Reshaping a nanobody against a helix-turn-helix protein

The target is a helix-turn-helix type 11 domain-containing protein from Bacteroidota, possibly just one domain of it.

Target sequence: MPKYYFDRLEYLDELIRHRRTGSPSQLAEKFNVSKRTVFEYIEILKSLGAEVEYCRYRETYYYKRQGRFDFHFKLINTLVILLMQFVISLESYLF

Starting nanobody, numbered sequentially along the chain: QVQLVESGGGLVQAGGSLRLACIASGRTYSIKVTAWFRQAPGKEREFVAAIELSSGTTYYGESVKGRFTISRDNAKNTVYLQMNRLKPEDTAVYFCAALIALGIDPTKEDNYIFWGQGTQVTVSS

Every structure and binding effect here is computed, and nothing has been measured.

Mutant 1. Ser30→Asn, Leu102→Pro and Gly103→Asp: predicted binding improves over the starting design, our first reference. In CDR1, Asn30 hydrogen-bonds to target His72, which serine only brushed. In CDR3, Pro102 keeps leucine's contact with target Tyr4 and adds Asp7. Asp103 replaces a nearly idle glycine, resting against target Tyr4 and Arg8 and forming a salt bridge with the arginine. We can't divide the credit here, and all three swaps enter the reference.

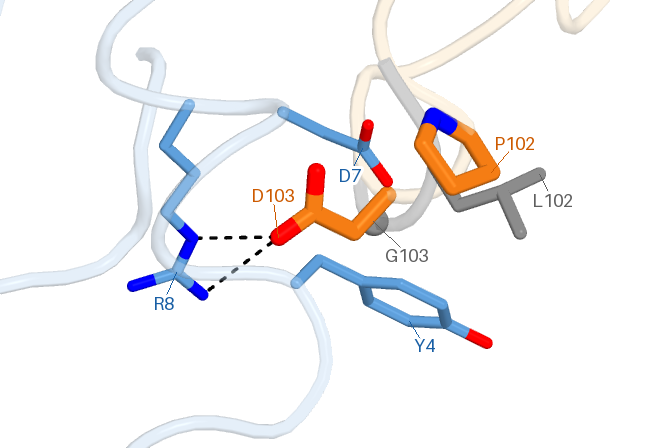
Leu102→Pro and Gly103→Asp beside target Tyr4, Asp7 and Arg8, with old side chains gray, new ones orange and target residues blue. Each close-up shows one of several predicted models, with close polar atoms joined by dashes; some don't hold up in repeat predictions, and the text doesn't count them.

Mutant 2. We evaluate Tyr29→Val, Ile104→Glu and Phe114→His, which together are predicted to hurt binding badly. No reliable pose emerges, so consider what is replaced. Tyr29 hydrogen-bonded to target Asp70 and lay against His72. In CDR3, Phe114 touched target Glu14, and Ile104 nestled against target Tyr11, Lys30 and Phe31. Losing the hydroxyl or putting a charge beside two aromatic rings could each be costly.

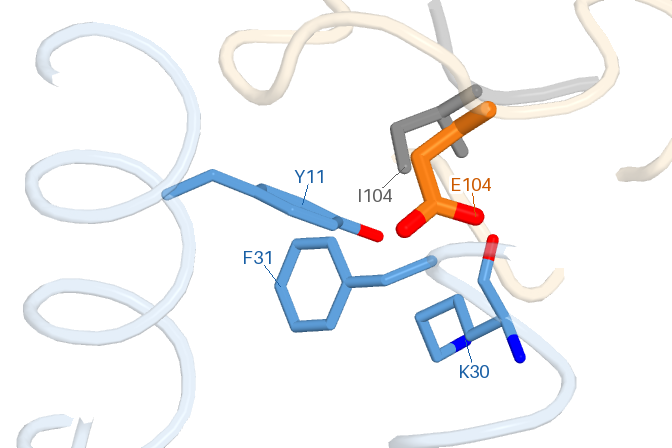
Ile104→Glu, laid onto the earlier design's pose, with target Tyr11, Lys30 and Phe31.

Mutant 3. Against the target, the form with Asp103→Gly and Ile113→Val is predicted to perform worse than the reference. Glycine gives up the salt bridge to target Arg8. In CDR3, Ile113 sat against target Glu14, Leu15 and His18, whereas the shorter valine only grazes that area. The binder's Tyr29 also loses its hydrogen bond to target Asp70. Either swap could be responsible.

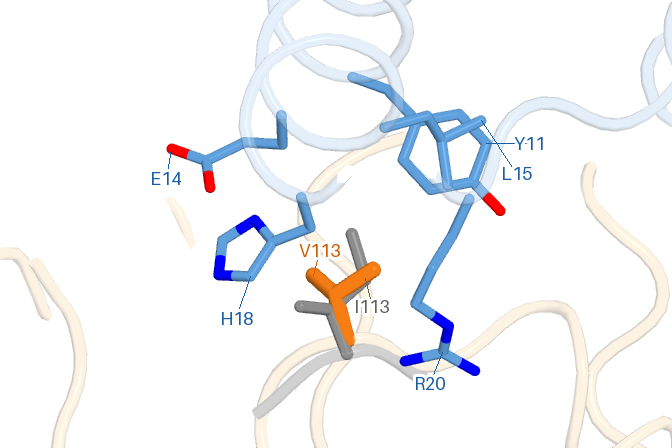
Ile113→Val with target Tyr11, Glu14, Leu15, His18 and Arg20.

Mutant 4. It seems from the prediction that the Ile100→Lys mutant binds about as strongly as the reference. This CDR3 isoleucine lay across Glu10, Tyr11 and Glu14 on a target helix. Lysine keeps the last two and forms a salt bridge with Glu14, but brings its charge near target Arg17 and Arg68. Attraction and repulsion may roughly cancel, and the reference stays.

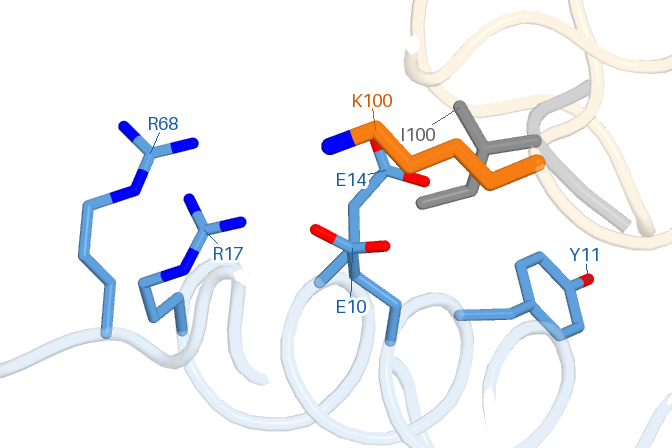
Ile100→Lys among target Glu10, Tyr11, Glu14, Arg17 and Arg68.

Mutant 5. Asp103→Arg: predicted binding deteriorates versus the reference. Arginine still touches target Tyr4, but the packing and salt bridge with target Arg8 are gone. Because this swap comes alone, we can reasonably infer that the position benefits from a negative charge facing Arg8.

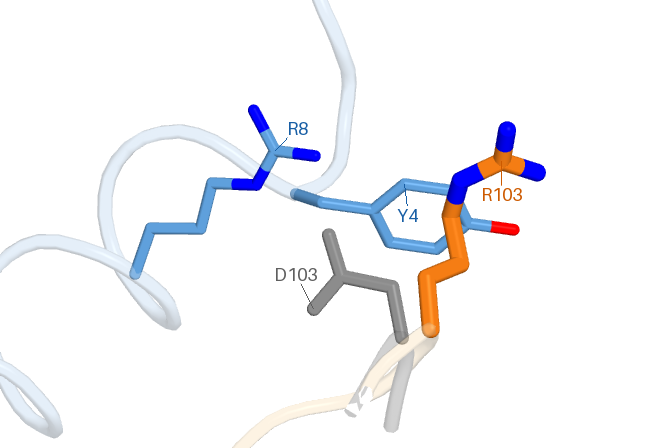
Asp103→Arg near target Tyr4 and Arg8.

Mutant 6. Next we evaluate Leu99→Gln with Ala101→Gly, a pair predicted to weaken binding severely. The complex has no trustworthy pose. Both original CDR3 residues leaned on target Tyr11. Glutamine makes one contact polar, while glycine removes a methyl group and loosens the backbone, so the loop may lose its grip on that ring.

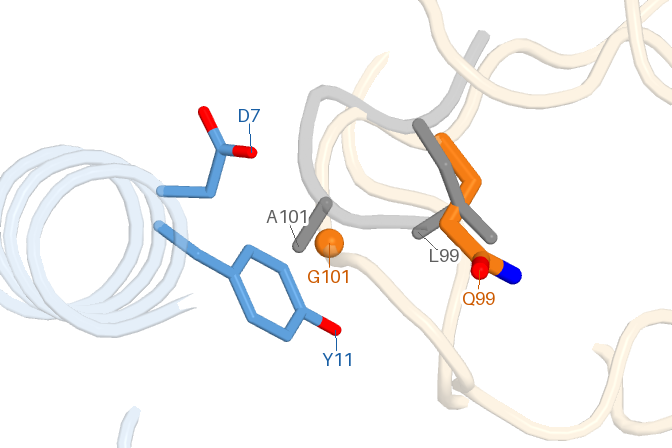
Ala101→Gly and Leu99→Gln with target Asp7 and Tyr11.

Mutant 7. The form carrying Leu99→Tyr, Ala101→Gly and Asp103→Ser performs far worse than the reference in the prediction. Again we have no dependable pose. The same two contacts with target Tyr11 are altered, this time with a bulky ring at 99, and serine cannot form a salt bridge with target Arg8. Gly101 is common to this mutant and the previous one, which makes it a suspect without proving the case.

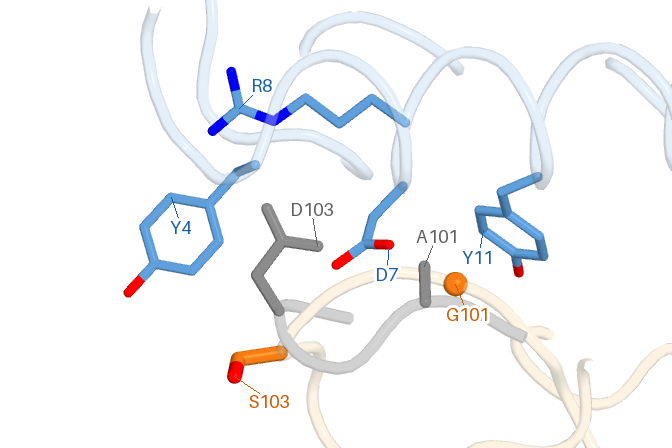
Ala101→Gly and Asp103→Ser with target Tyr4, Asp7, Arg8 and Tyr11.

Mutant 8. With Lys32→Arg, Pro102→Phe and Phe114→His, the nanobody is expected to bind about as strongly as the reference. In CDR1, arginine preserves lysine's salt bridge to target Asp7. Phe102 holds target Tyr4 but lets go of Asp7. His114 adds a hydrogen bond to target Glu14, while the binder's Asn30 loses its bond to target His72. These small trades may balance, and none is kept. Since His114 is tolerated here, the other two swaps look likelier causes for mutant 2.

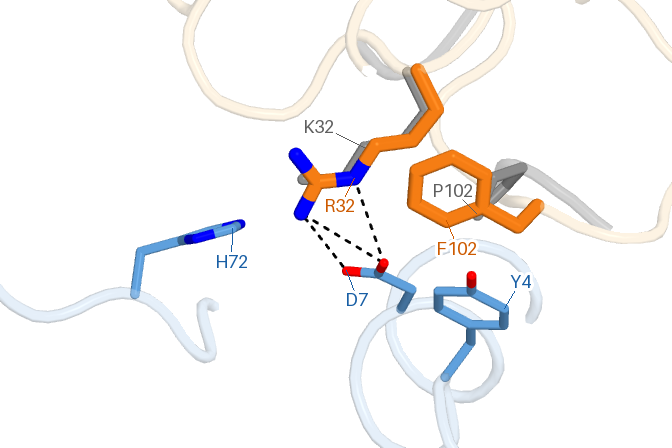
Pro102→Phe and Lys32→Arg with target Tyr4, Asp7 and His72.

Mutant 9. Phe114→Leu: modelled binding improves over the reference. Phenylalanine touched target Glu14, yet leucine makes no consistent target contact. Next door, the binder's Ile113 now reaches target Arg20, while Asn30 loses its hydrogen bond to target His72. Perhaps the smaller side chain lets CDR3 settle, but the contacts don't really explain the gain. Leu114 joins the reference.

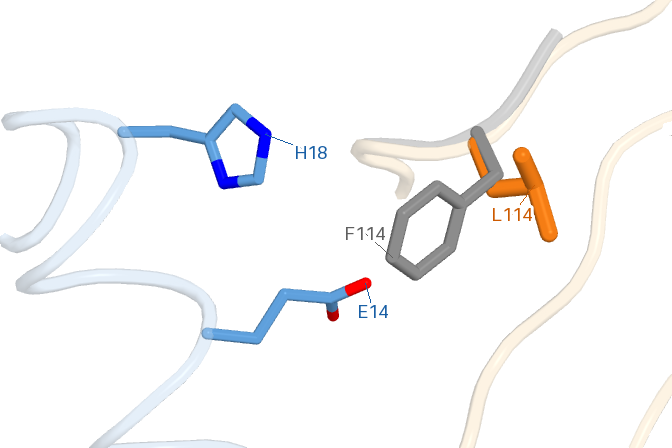
Phe114→Leu near target Glu14 and His18.

Mutant 10. We evaluate Asn30→Ser, which is predicted neither to help nor to hurt binding. By now the asparagine only skims target Glu10 and His72, and serine only skims His72. With no hydrogen bond left to lose, the two small polar residues appear interchangeable. The reference keeps Asn30.

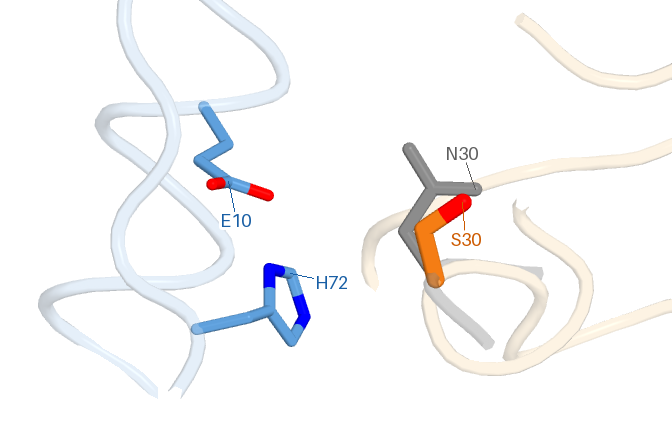
Asn30→Ser near target Glu10 and His72.

Mutant 11. Against the target, the Asn111→Val form is computed to perform worse than the reference. This CDR3 position keeps its backbone hydrogen bond to target Tyr11, but valine can only rest against target Lys30, where asparagine made a hydrogen bond. The binder's Asp110 gains a salt bridge to that lysine and loses its backbone bond to target Arg20, and two other CDR3 packing contacts slip. The amide probably helps hold the loop in place.

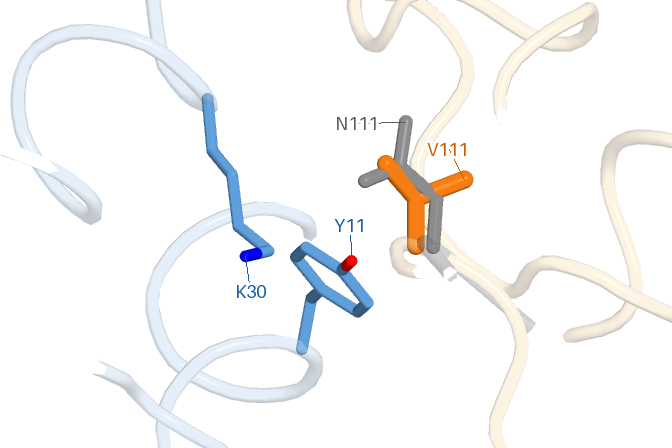
Asn111→Val with target Tyr11 and Lys30.

Mutant 12. The mutant with Ile100→Ser, Asp103→Trp and Ile113→Leu seems, in the prediction, to bind far less strongly than the reference. Ser100 trades isoleucine's packing for a hydrogen bond to target Glu14, while Leu113 keeps the same neighbors. Trp103 spreads over target Tyr4, Asp7, Arg8, Tyr11 and Phe31, but forfeits the salt bridge. Elsewhere, the binder's Ile104 leaves target Phe31 and its Tyr112 loses a backbone bond to target Arg20. The large ring may be displacing the loop, though it isn't tested alone.

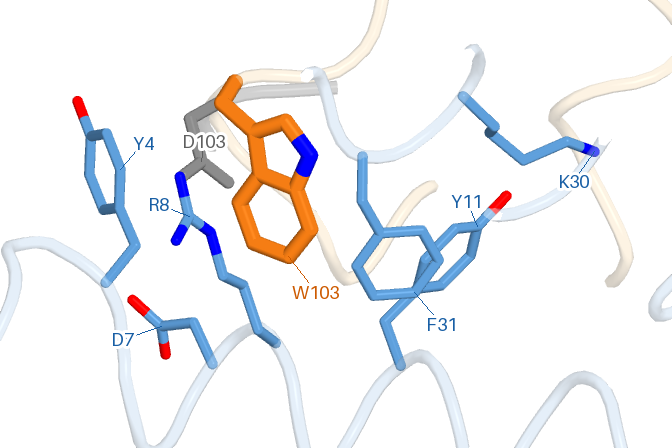
Asp103→Trp among target Tyr4, Asp7, Arg8, Tyr11, Lys30 and Phe31.

Mutant 13. Asn30→Ser with Ile100→Lys: predicted binding improves over the reference. Ser30 remains at the fringe, and Lys100 again pairs with target Glu14 despite nearby Arg17 and Arg68. The binder's Tyr29 and Lys32 gain packing on target Asp70 and Asp7, respectively, while Asp103 loses packing on target Arg8 but keeps the salt bridge. Each swap was neutral alone, although lysine was tried before Leu114 arrived, so the benefit may depend on context. Both enter the reference.

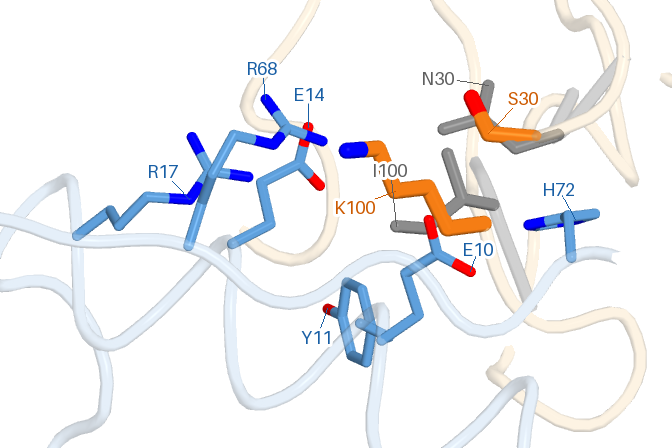
Ile100→Lys and Asn30→Ser with target Glu10, Tyr11, Glu14, Arg17, Arg68 and His72.

Mutant 14. We evaluate Leu99→Ile and Tyr112→Val, which are predicted to hurt binding greatly. No credible pose is found. Leu99 lay against target Tyr11, and Tyr112, also in CDR3, bonded to target Arg20 through its backbone, as valine could in principle. Both new residues branch close to the backbone and might distort the loop, but the old contacts don't settle the cause.

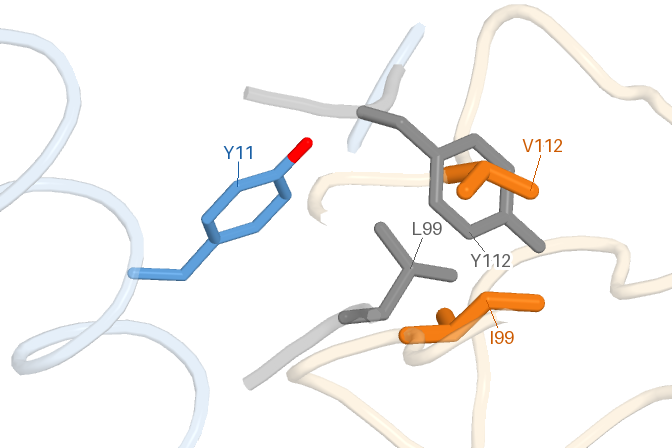
Tyr112→Val and Leu99→Ile with target Tyr11.

Mutant 15. The form with Ser30→Gly, Ala101→Tyr and Ile113→Leu is modelled as performing far worse than the reference. Gly30 stays peripheral, and Leu113 loses target His18. Where alanine fitted against target Asp7 and Tyr11, tyrosine also reaches Tyr4, Arg8 and Phe31 and hydrogen-bonds to Arg8. However, the binder's Lys100 comes off target Tyr11, and its Tyr29 and Lys32 lose packing too. A plausible reading is that extra bulk at 101 wedges the partners apart.

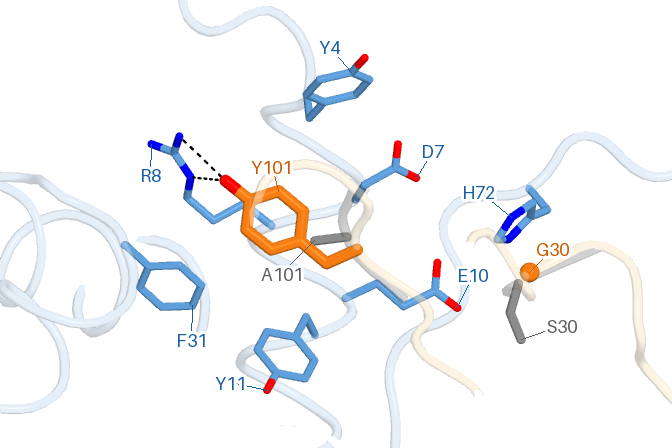
Ala101→Tyr and Ser30→Gly with target Tyr4, Asp7, Arg8, Glu10, Tyr11, Phe31 and His72.

Mutant 16. It appears that Tyr29→Glu with Ala101→Lys leaves predicted binding far weaker than the reference, and the pose is too uncertain to read. Glutamate would put a negative charge where tyrosine bonded to the acidic target Asp70. Lysine would need much more room than alanine takes beside target Asp7 and Tyr11. Either could account for the loss.

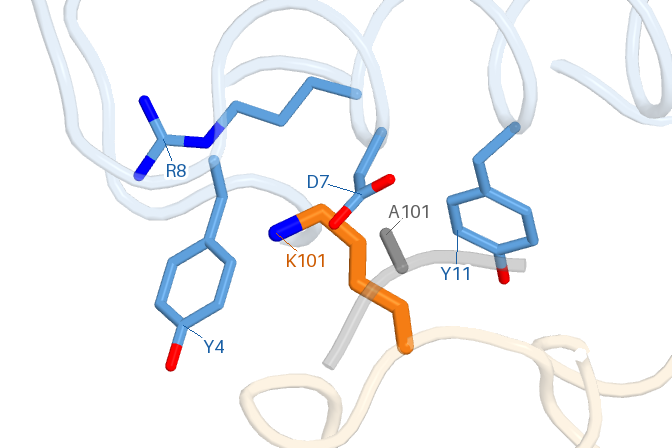
Ala101→Lys with target Tyr4, Asp7, Arg8 and Tyr11.

Mutant 17. Lys100→Asn: computed binding deteriorates versus the reference. Asparagine still touches target Tyr11 and avoids the repulsion from Arg17 and Arg68. But it offers target Glu14 only a hydrogen bond, where lysine supplied both packing and a salt bridge. In this setting, lysine's length and charge seem worth the repulsion.

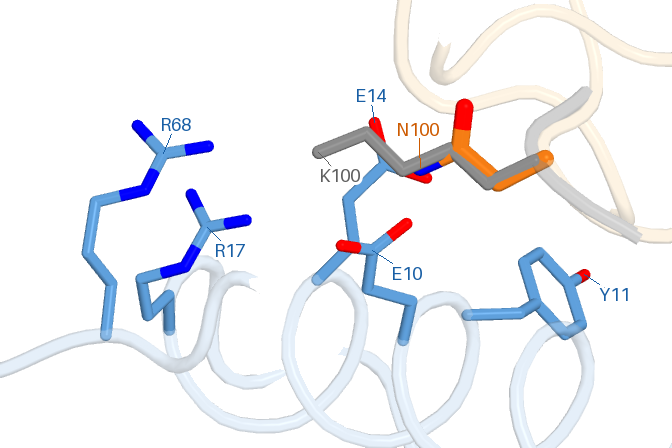
Lys100→Asn among target Glu10, Tyr11, Glu14, Arg17 and Arg68.

Mutant 18. We evaluate Ser30→Arg and Asp103→Gly, which are expected to damage binding heavily. Arg30 reaches beyond serine to form a salt bridge with target Asp70, but also approaches the positive target Arg17 and Arg68, and the binder's Tyr29 loses its packing on Asp70. Gly103 abandons target Tyr4 and Arg8. That loss fits the earlier swaps at 103, so we can't say how much Arg30 adds to the damage.

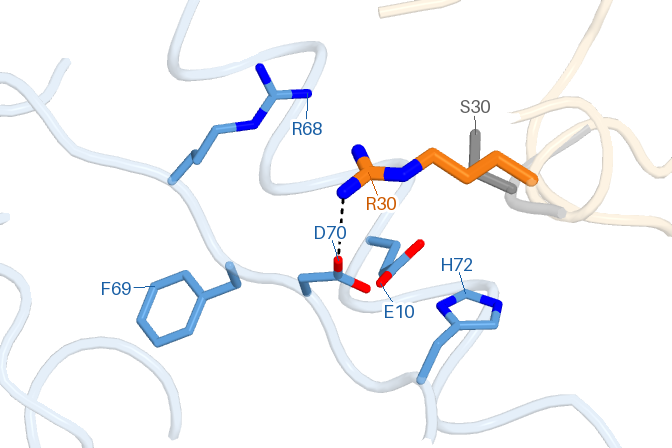
Ser30→Arg with target Glu10, Arg68, Phe69, Asp70 and His72.

Mutant 19. Against the target, the form with Lys100→Ile, Pro102→Leu and Ile113→Val is predicted to perform far worse than the reference. Ile100 regains target Glu10 but surrenders the Glu14 salt bridge. Leu102 loses target Asp7, and Val113 loses target Leu15. The binder's Arg27 picks up a salt bridge to target Glu10, but Tyr29 and Lys32 lose packing. Several modest losses may be adding up.

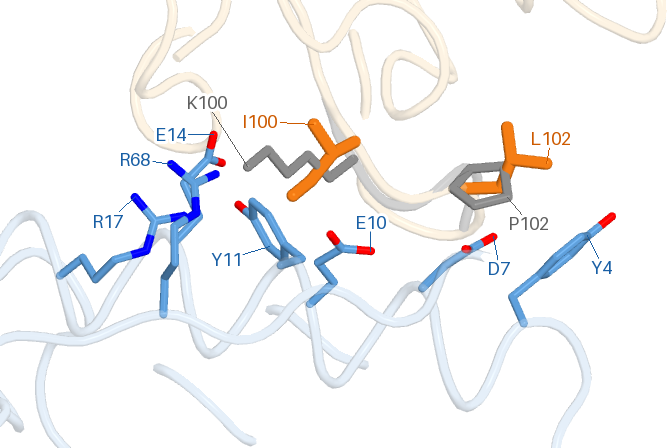
Lys100→Ile and Pro102→Leu with target Tyr4, Asp7, Glu10, Tyr11, Glu14, Arg17 and Arg68.

The best design overall is mutant 13, which differs from the start by Ile100→Lys, Leu102→Pro, Gly103→Asp and Phe114→Leu, all in CDR3. Its predicted binding is far better than the starting nanobody's, with moderate confidence in the modelled interface.

Final sequence: QVQLVESGGGLVQAGGSLRLACIASGRTYSIKVTAWFRQAPGKEREFVAAIELSSGTTYYGESVKGRFTISRDNAKNTVYLQMNRLKPEDTAVYFCAALKAPDIDPTKEDNYILWGQGTQVTVSS

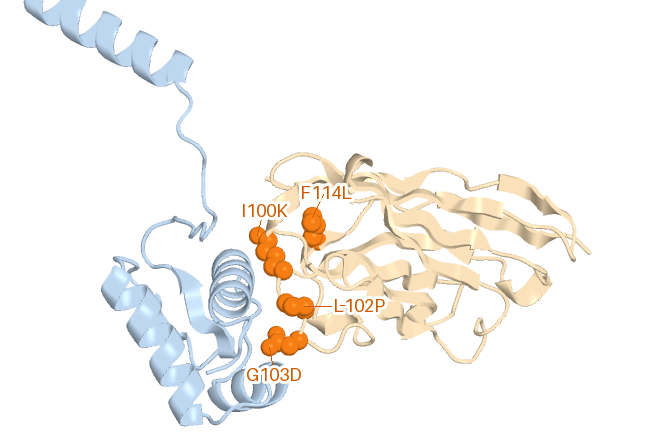
The whole final complex, with the target pale blue, the binder pale orange and side chains that differ from the start as orange spheres.

So what does this target want? The predictions favor a CDR3 fitted closely around target Tyr11, with Leu99, a small Ala101 and a hydrophobic Ile104 that also reaches target Phe31. Ile113 covers target Glu14, Leu15, His18 and Arg20. These residues were changed only in combinations, so their individual importance is inferred.

Around that core, the predictions favor matched polar partners. Single swaps support an acidic residue at 103 facing target Arg8, an amide at 111 for target Lys30 and, in the final setting, lysine at 100 for target Glu14. The backbone at 110 and 112 holds target Arg20, and Pro102 lies against target Tyr4 and Asp7. Leucine is preferred to phenylalanine at 114, though it makes no steady contact. In CDR1, Tyr29 and Arg27 engage target Asp70, a positive residue at 32 meets target Asp7, and serine or asparagine suffices at 30.

The predictions argue against giving up the charge at 103, putting valine at 111 or asparagine at 100, and, more tentatively, resizing Ala101, shortening Ile113 or placing acids at 29 and 104. They also warn against bulk that adds contacts of its own while neighboring residues lose theirs.